# A minibinder for a Pseudomonas Arm DNA-binding domain

The target is an Arm DNA-binding domain-containing protein from Pseudomonas.

Target sequence: MPKLTAKLIENLKDYGKYDDGDGLRLVIRKSGKAWVLRYQLAGKRKEIGLGPYPHYGLKEARSRADTHRALIREGIDPLTESPLVF

Starting binder: ESIVDALLSGDLRRLARAARRHARVAVNRNADGRPVAVIFLPGRLSRSEIRRIERAMGRRLRVIPVNDEFTLLRLTREEDTAAFLAELEREEHQ

Predicted structure:
């Protein structure tokens, strides 16, 4: 499937899952549009939400996916992030 | 003080203060379940900057280039992670 573009996303109306590559998807449901990153860590398939569209556009979603992929390559699960309590 | 200057000093207190002002800090877990402090530094570091940091910090820190928007910095030793987080907490009470 071709990678997404900002123009394509603006015109997407149908419910579904739309791949941008390397596990990044835009998911369109009745409840709204959201970015998801699918990944594998320690042999297990996992998925983490990257936030709603259009609050996060394509460029922002890709950057957030890249950051999570970097953690995953280091063996760090992004789902385990704890907020710092100050 | 910039995060790079703090890193070149090898001083975790300077690093914590710089990170509080210029970056986001998170705690994640590795595959063994142990805590890992990760600093989300805005921007890219040059190859020269990375080499200087690696000479100063050795294996105590991993520099993880991501893209033009972010570089990740990971403290590799539990003692360093604890000291870094303790300094961040101390700054909260000042």
């Amino acid at each position: 499937m071709p990678k997404l573009t900002a123009k394509l996303i603006e015109n997407l109306k149908d419910y579904g899952k739309y791949d941008d590559g390397d596990g990044l998807r835009l998911v369109i449901r009745k409840s709204g549009k959201a970015w998801v990153l699918r990944y594998q860590l320690a042999g297990k398939r996992k998925e983490i939400g990257l936030g709603p569209y259009p609050h996060y556009g394509l460029k922002e979603a890709r950057s957030r996916a890249d950051t999570h992929r970097a953690l995953i390559r280091e063996g760090i699960d992004p789902l385990t992030e704890s907020p710092l309590v100050f | 003080e910039s995060i790079v200057d703090a890193l070149l000093s090898g001083d975790l207190r300077r690093l914590a203060r710089a990170a509080r002002r210029h970056a986001r800090v998170a705690v994640n877990r590795n595959a063994d379940g142990r805590p890992v402090a990760v600093i989300f530094l805005p921007g890219r570091l040059s190859r020269s900057e990375i080499r200087r940091i690696e000479r100063a910090m050795g294996r105590r820190l991993r520099v993880i280039p991501v893209n033009d928007e972010f570089t990740l910095l990971r403290l590799t030793r539990e003692e360093d992670t604890a000291a870094f987080l303790a300094e961040l907490e101390r700054e909260e009470h000042q």

All structures here are computer models, and every effect on binding is a prediction that has not been tested in the lab.

## The binder's first and second strands

The first variant makes the substitution V38L in the binder's second strand, where valine rests against the target's L71. It is predicted to bind far worse than the starting design, our initial reference. The modeled complex no longer settles into a reliable arrangement, so there are no new contacts to interpret. Leucine is just as hydrophobic but reaches farther, and may not fit the space.

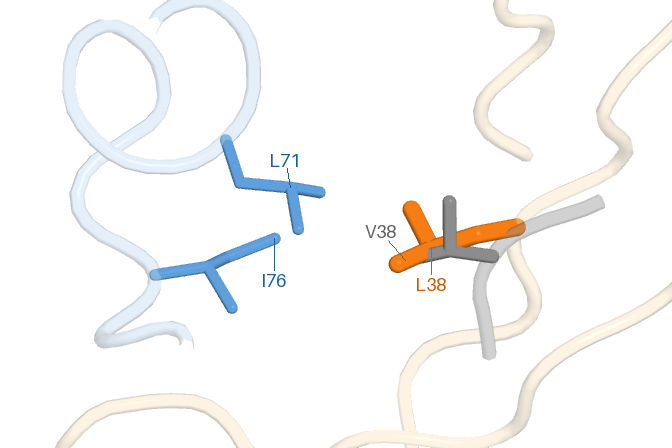
V38L near the target's L71 and I76, with the old side chain in gray, the new one in orange and target residues in blue. Dashes in these pictures mark polar contacts in a single prediction; the description keeps to bonds found in a majority of the models.

In the first strand, N28Q lengthens an asparagine that lies against the target's I76 and E81 and hydrogen-bonds to the backbone of its D77. The substitution is predicted to be very damaging. Glutamine keeps that bond and adds one to the target's T80, but leaves E81. Meanwhile the binder's V27 and R29 lose their backbone hydrogen bonds to the target's S82, D77 and T80. The longer amide probably finds its partners at the expense of the strand around it.

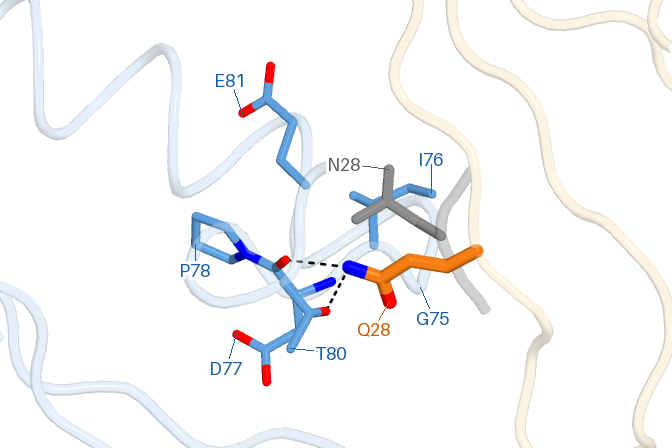
N28Q, with the old binder laid onto the new pose, among the target's G75, I76, D77, P78, T80 and E81.

Back on the second strand, V36L replaces a valine that sits against the target's I76. This is predicted to diminish binding sharply, and again the model cannot place the binder with confidence. Crowding is one possible cause. Another is that valine, which branches close to the backbone, generally suits a strand better than leucine. The starting design remains the reference.

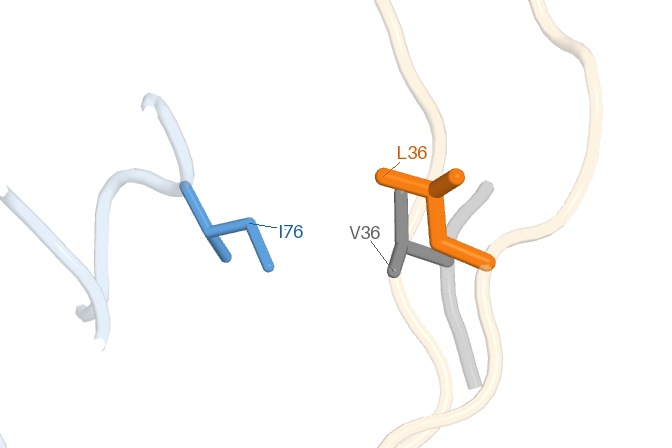
V36L beside the target's I76.

## Around the target's helix and loop

The next variant combines S9A and E69D. The binder's S9, in its first helix, has no consistent contact with the target, while its E69, in a loop, hydrogen-bonds to the target's S63. The pair is predicted to be advantageous and becomes the reference.

A9 still has no steady partner, and D69 keeps the bond to S63. The binder's F70 now meets the target's T67, while its R29 and A31 lose backbone pairing with the target's D77 and G75. Alanine may steady the helix, or the shorter acid may hold the loop more neatly, but neither substitution can be credited alone.

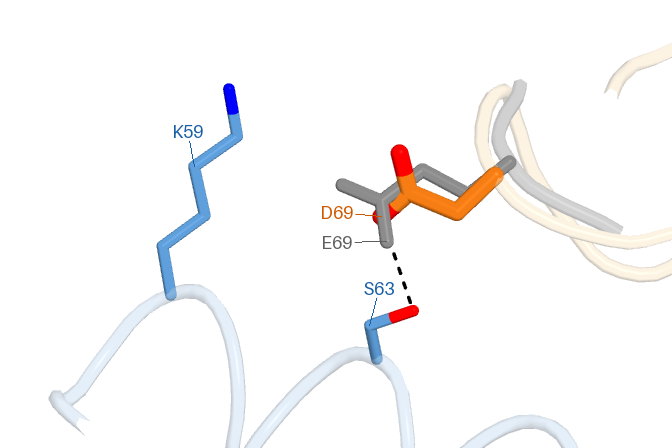
E69D with the target's K59 and S63.

A26E puts an acid on the binder's first strand, where alanine tucks against the target's E81. This variant is predicted to bind worse. The glutamate only grazes the target's L84 and V85. The binder's R24 and V25 shift toward the target's V85 and F86, while R24 loses its salt bridge to E81 and V27 its backbone pairing with the target's S82. A larger, negative side chain next to E81 plausibly pushes the loop away, and A26 stays.

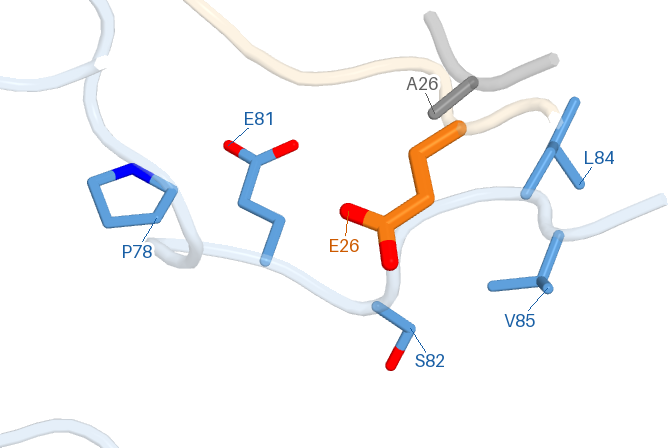
A26E alongside the target's P78, E81, S82, L84 and V85.

V38L is now tried on the reference carrying S9A and E69D, replacing the same valine against the target's L71. Once more it is predicted to be severely damaging, with no dependable model of the complex. Seeing this in both backgrounds suggests a local problem with the shape of the side chain.

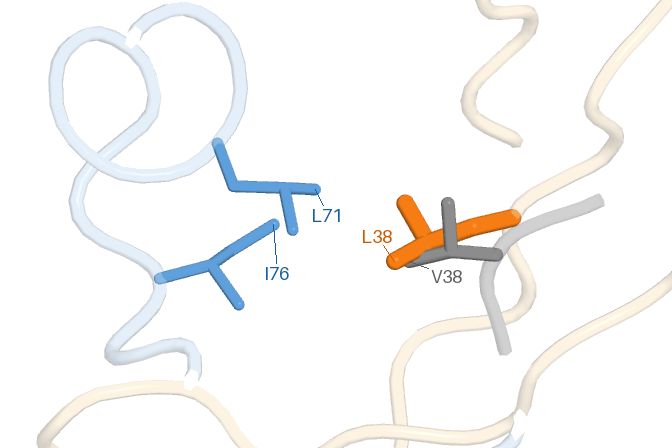
V38L in the S9A and E69D background, near the target's L71 and I76.

On the binder's fourth strand, F70T exchanges an aromatic ring that leans on the target's T67 for a small polar group. The substitution is predicted to boost binding and is carried forward. Threonine hardly reaches T67, but the binder's R29 and A31 recover their backbone bonds and its V36 settles against the target's I76, although its R62 loses close packing with the target's E74. Removing the ring may let the sheet seat more comfortably, and threonine is also well suited to strands.

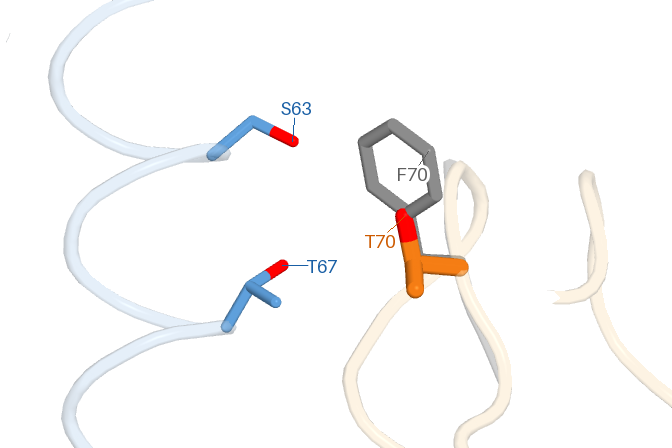
F70T next to the target's S63 and T67.

## The binder's first and third strands

N28Y returns to the binder asparagine that touches the target's I76 and E81 and bonds to the backbone of its D77. The variant is predicted to bind better, making it the new reference. Tyrosine gives up the hydrogen bond but spreads across the target's L71, I76, P78 and E81. The backbone pairing of the binder's R29 and A31 disappears again, as does the contact between its F40 and the target's L71. A broad ring covering this largely hydrophobic patch seems to be worth more than those losses.

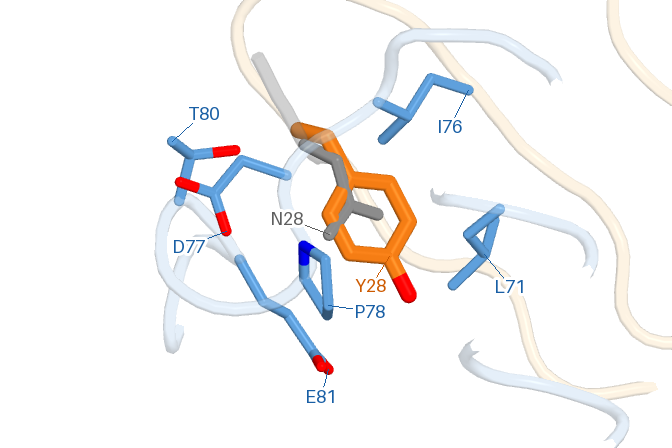
N28Y among the target's L71, I76, D77, P78, T80 and E81.

In the binder's third strand, N67 hydrogen-bonds to the target's S63 and D66. Substituting histidine, N67H, is predicted to diminish binding. The ring lies against S63 and bonds to it and to the target's T67, but the link to D66 is gone, as is the bond from the binder's D69 to S63. The compact amide probably fits this polar network better, and it is retained.

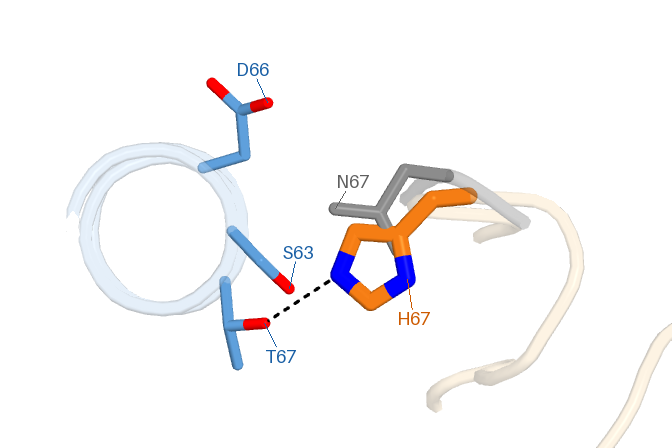
N67H with the target's S63, D66 and T67.

Y28Q replaces the binder tyrosine spanning the target's L71, I76, P78 and E81. It is predicted to be highly damaging. As before, glutamine bonds to the target's T80 and the backbone of its D77, but of tyrosine's packing partners it keeps only I76. The salt bridge from the binder's R24 to E81 also goes, along with the contact between its V66 and the target's T67. Glutamine trails both asparagine and tyrosine, and it alone misses E81, which suggests that fit matters more here than added hydrogen bonds.

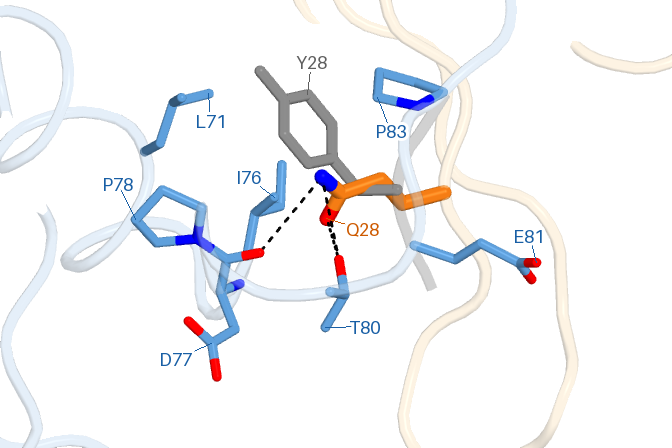
Y28Q with the target's L71, I76, D77, P78, T80, E81 and P83.

V66Y enlarges a third-strand valine that rests on the target's D66 and T67. The variant is predicted to bind much worse. Tyrosine keeps both contacts, reaches the target's A70 and hydrogen-bonds to T67, while the binder's Y28 gains a bond to the target's E81. However, the binder's N67 and D69 lose their bonds to the target's S63 and D66. The ring likely props this end of the sheet away from the helix, undoing its neighbors' interactions.

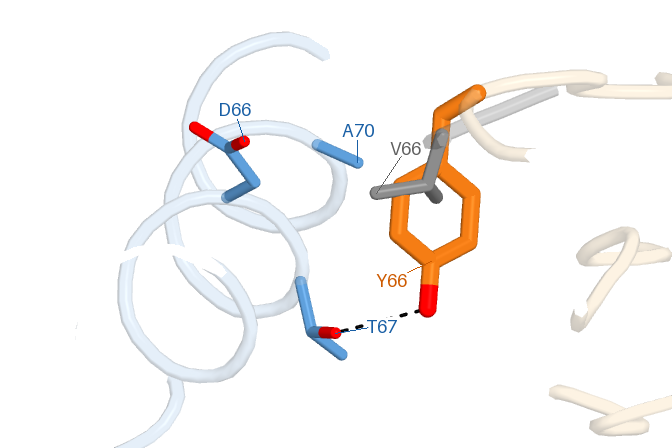
V66Y against the target's D66, T67 and A70.

The binder's R29 lies against the target's T80 and also bonds to it through its own backbone. R29H is predicted to be tolerated, with no clear gain, so the reference keeps arginine. Histidine loses the packing but preserves the hydrogen bond, suggesting that the backbone does the useful work at this position.

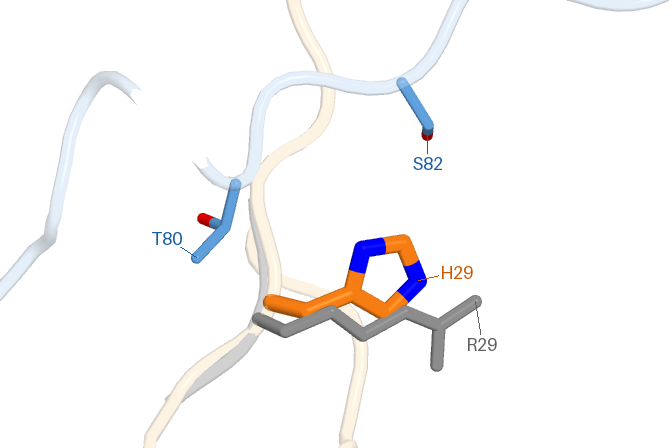
R29H near the target's T80 and S82.

## The binder's fourth helix and fourth strand

E92D shortens a glutamate in the binder's fourth helix that touches the target's F86. Predicted binding is essentially unchanged, and the substitution is not adopted. Aspartate still meets F86, so this contact appears indifferent to the exact length of the acid.

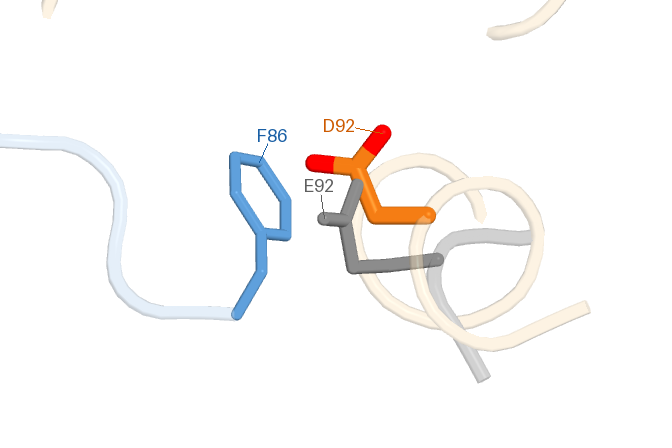
E92D beside the target's F86.

On the fourth strand, L72V trims a leucine that presses on the target's T67 and L71. This is predicted to be tolerated, though it does not displace the reference. Valine only brushes those residues, while the binder's F40 regains contact with L71. That neighboring ring may make up for the lost bulk.

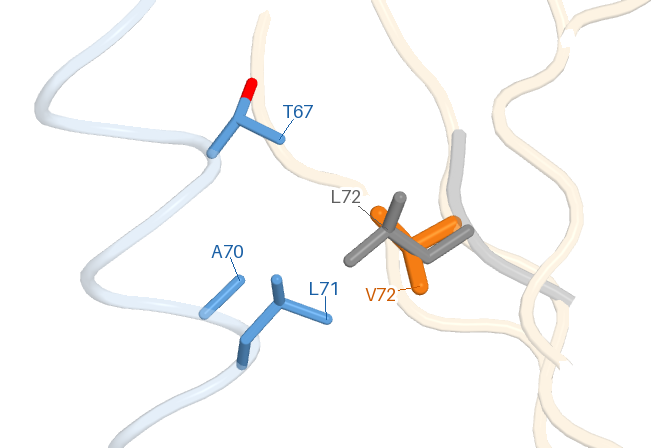
L72V with the target's T67, A70 and L71.

L72Y puts a ring in place of the same binder leucine against the target's T67 and L71. It is predicted to diminish binding greatly. Tyrosine leaves T67 and lies across the target's A70, L71 and E74. The binder's V66 moves from T67 to A70, and its R74 loses both contact with the target's I76 and a hydrogen bond to the backbone of E74. Since valine is acceptable here, the likely problem is excess bulk displacing the neighbors.

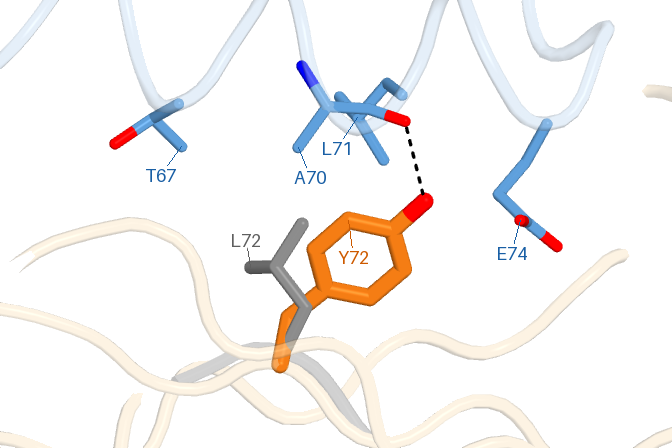
L72Y among the target's T67, A70, L71 and E74.

L88I changes the branching of a leucine in the binder's fourth helix that contacts the target's F86. The variant is predicted to bind about as well as the reference, which keeps leucine. Isoleucine maintains the contact, so either hydrophobic shape seems to serve.

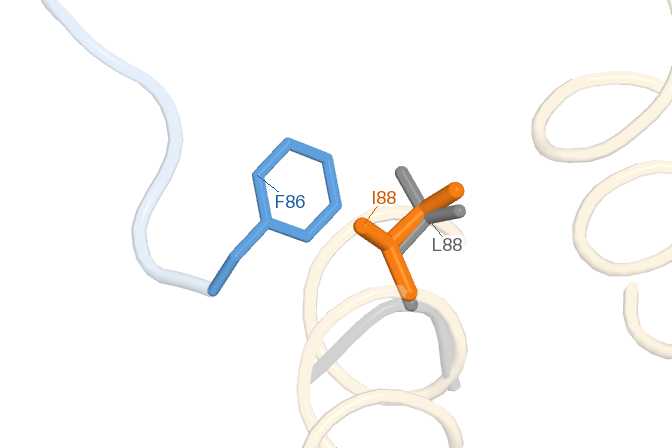
L88I beside the target's F86.

## What this target wants from a binder

The best design carries S9A, N28Y, E69D and F70T. It has a confidently modeled interface and is predicted to bind far better than the starting design.

Final binder: ESIVDALLAGDLRRLARAARRHARVAVYRNADGRPVAVIFLPGRLSRSEIRRIERAMGRRLRVIPVNDDTTLLRLTREEDTAAFLAELEREEHQ

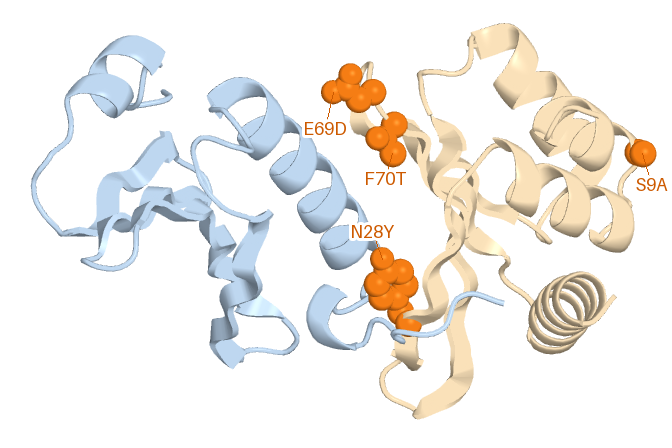
The whole final complex, with the target in pale blue, the binder in pale orange and side chains that differ from the start as orange spheres.

The predictions favor tyrosine at binder position 28, covering the target's L71, I76, P78 and E81, with compact hydrophobic residues nearby. That means valine at binder positions 36, 38 and 66, and leucine or valine at 72. Leucine at 36 or 38, tyrosine at 66 or 72, and glutamine at 28 are all strongly disfavored. At 70, threonine is preferred to phenylalanine.

Around that core, the models favor preserving the polar contacts. The binder's N67 and D69 bond to the target's S63, with N67 also reaching D66, and histidine at 67 disrupts this arrangement. Alanine at binder position 26 is preferred to an acid beside the target's E81. The binder's R24 forms a salt bridge with that glutamate, and its R62 and R74 with the target's E74, though these arginines were never varied. Binder positions 29, 88 and 92 accept the substitutions tried. Throughout, a new contact is best judged together with what it costs the surrounding residues.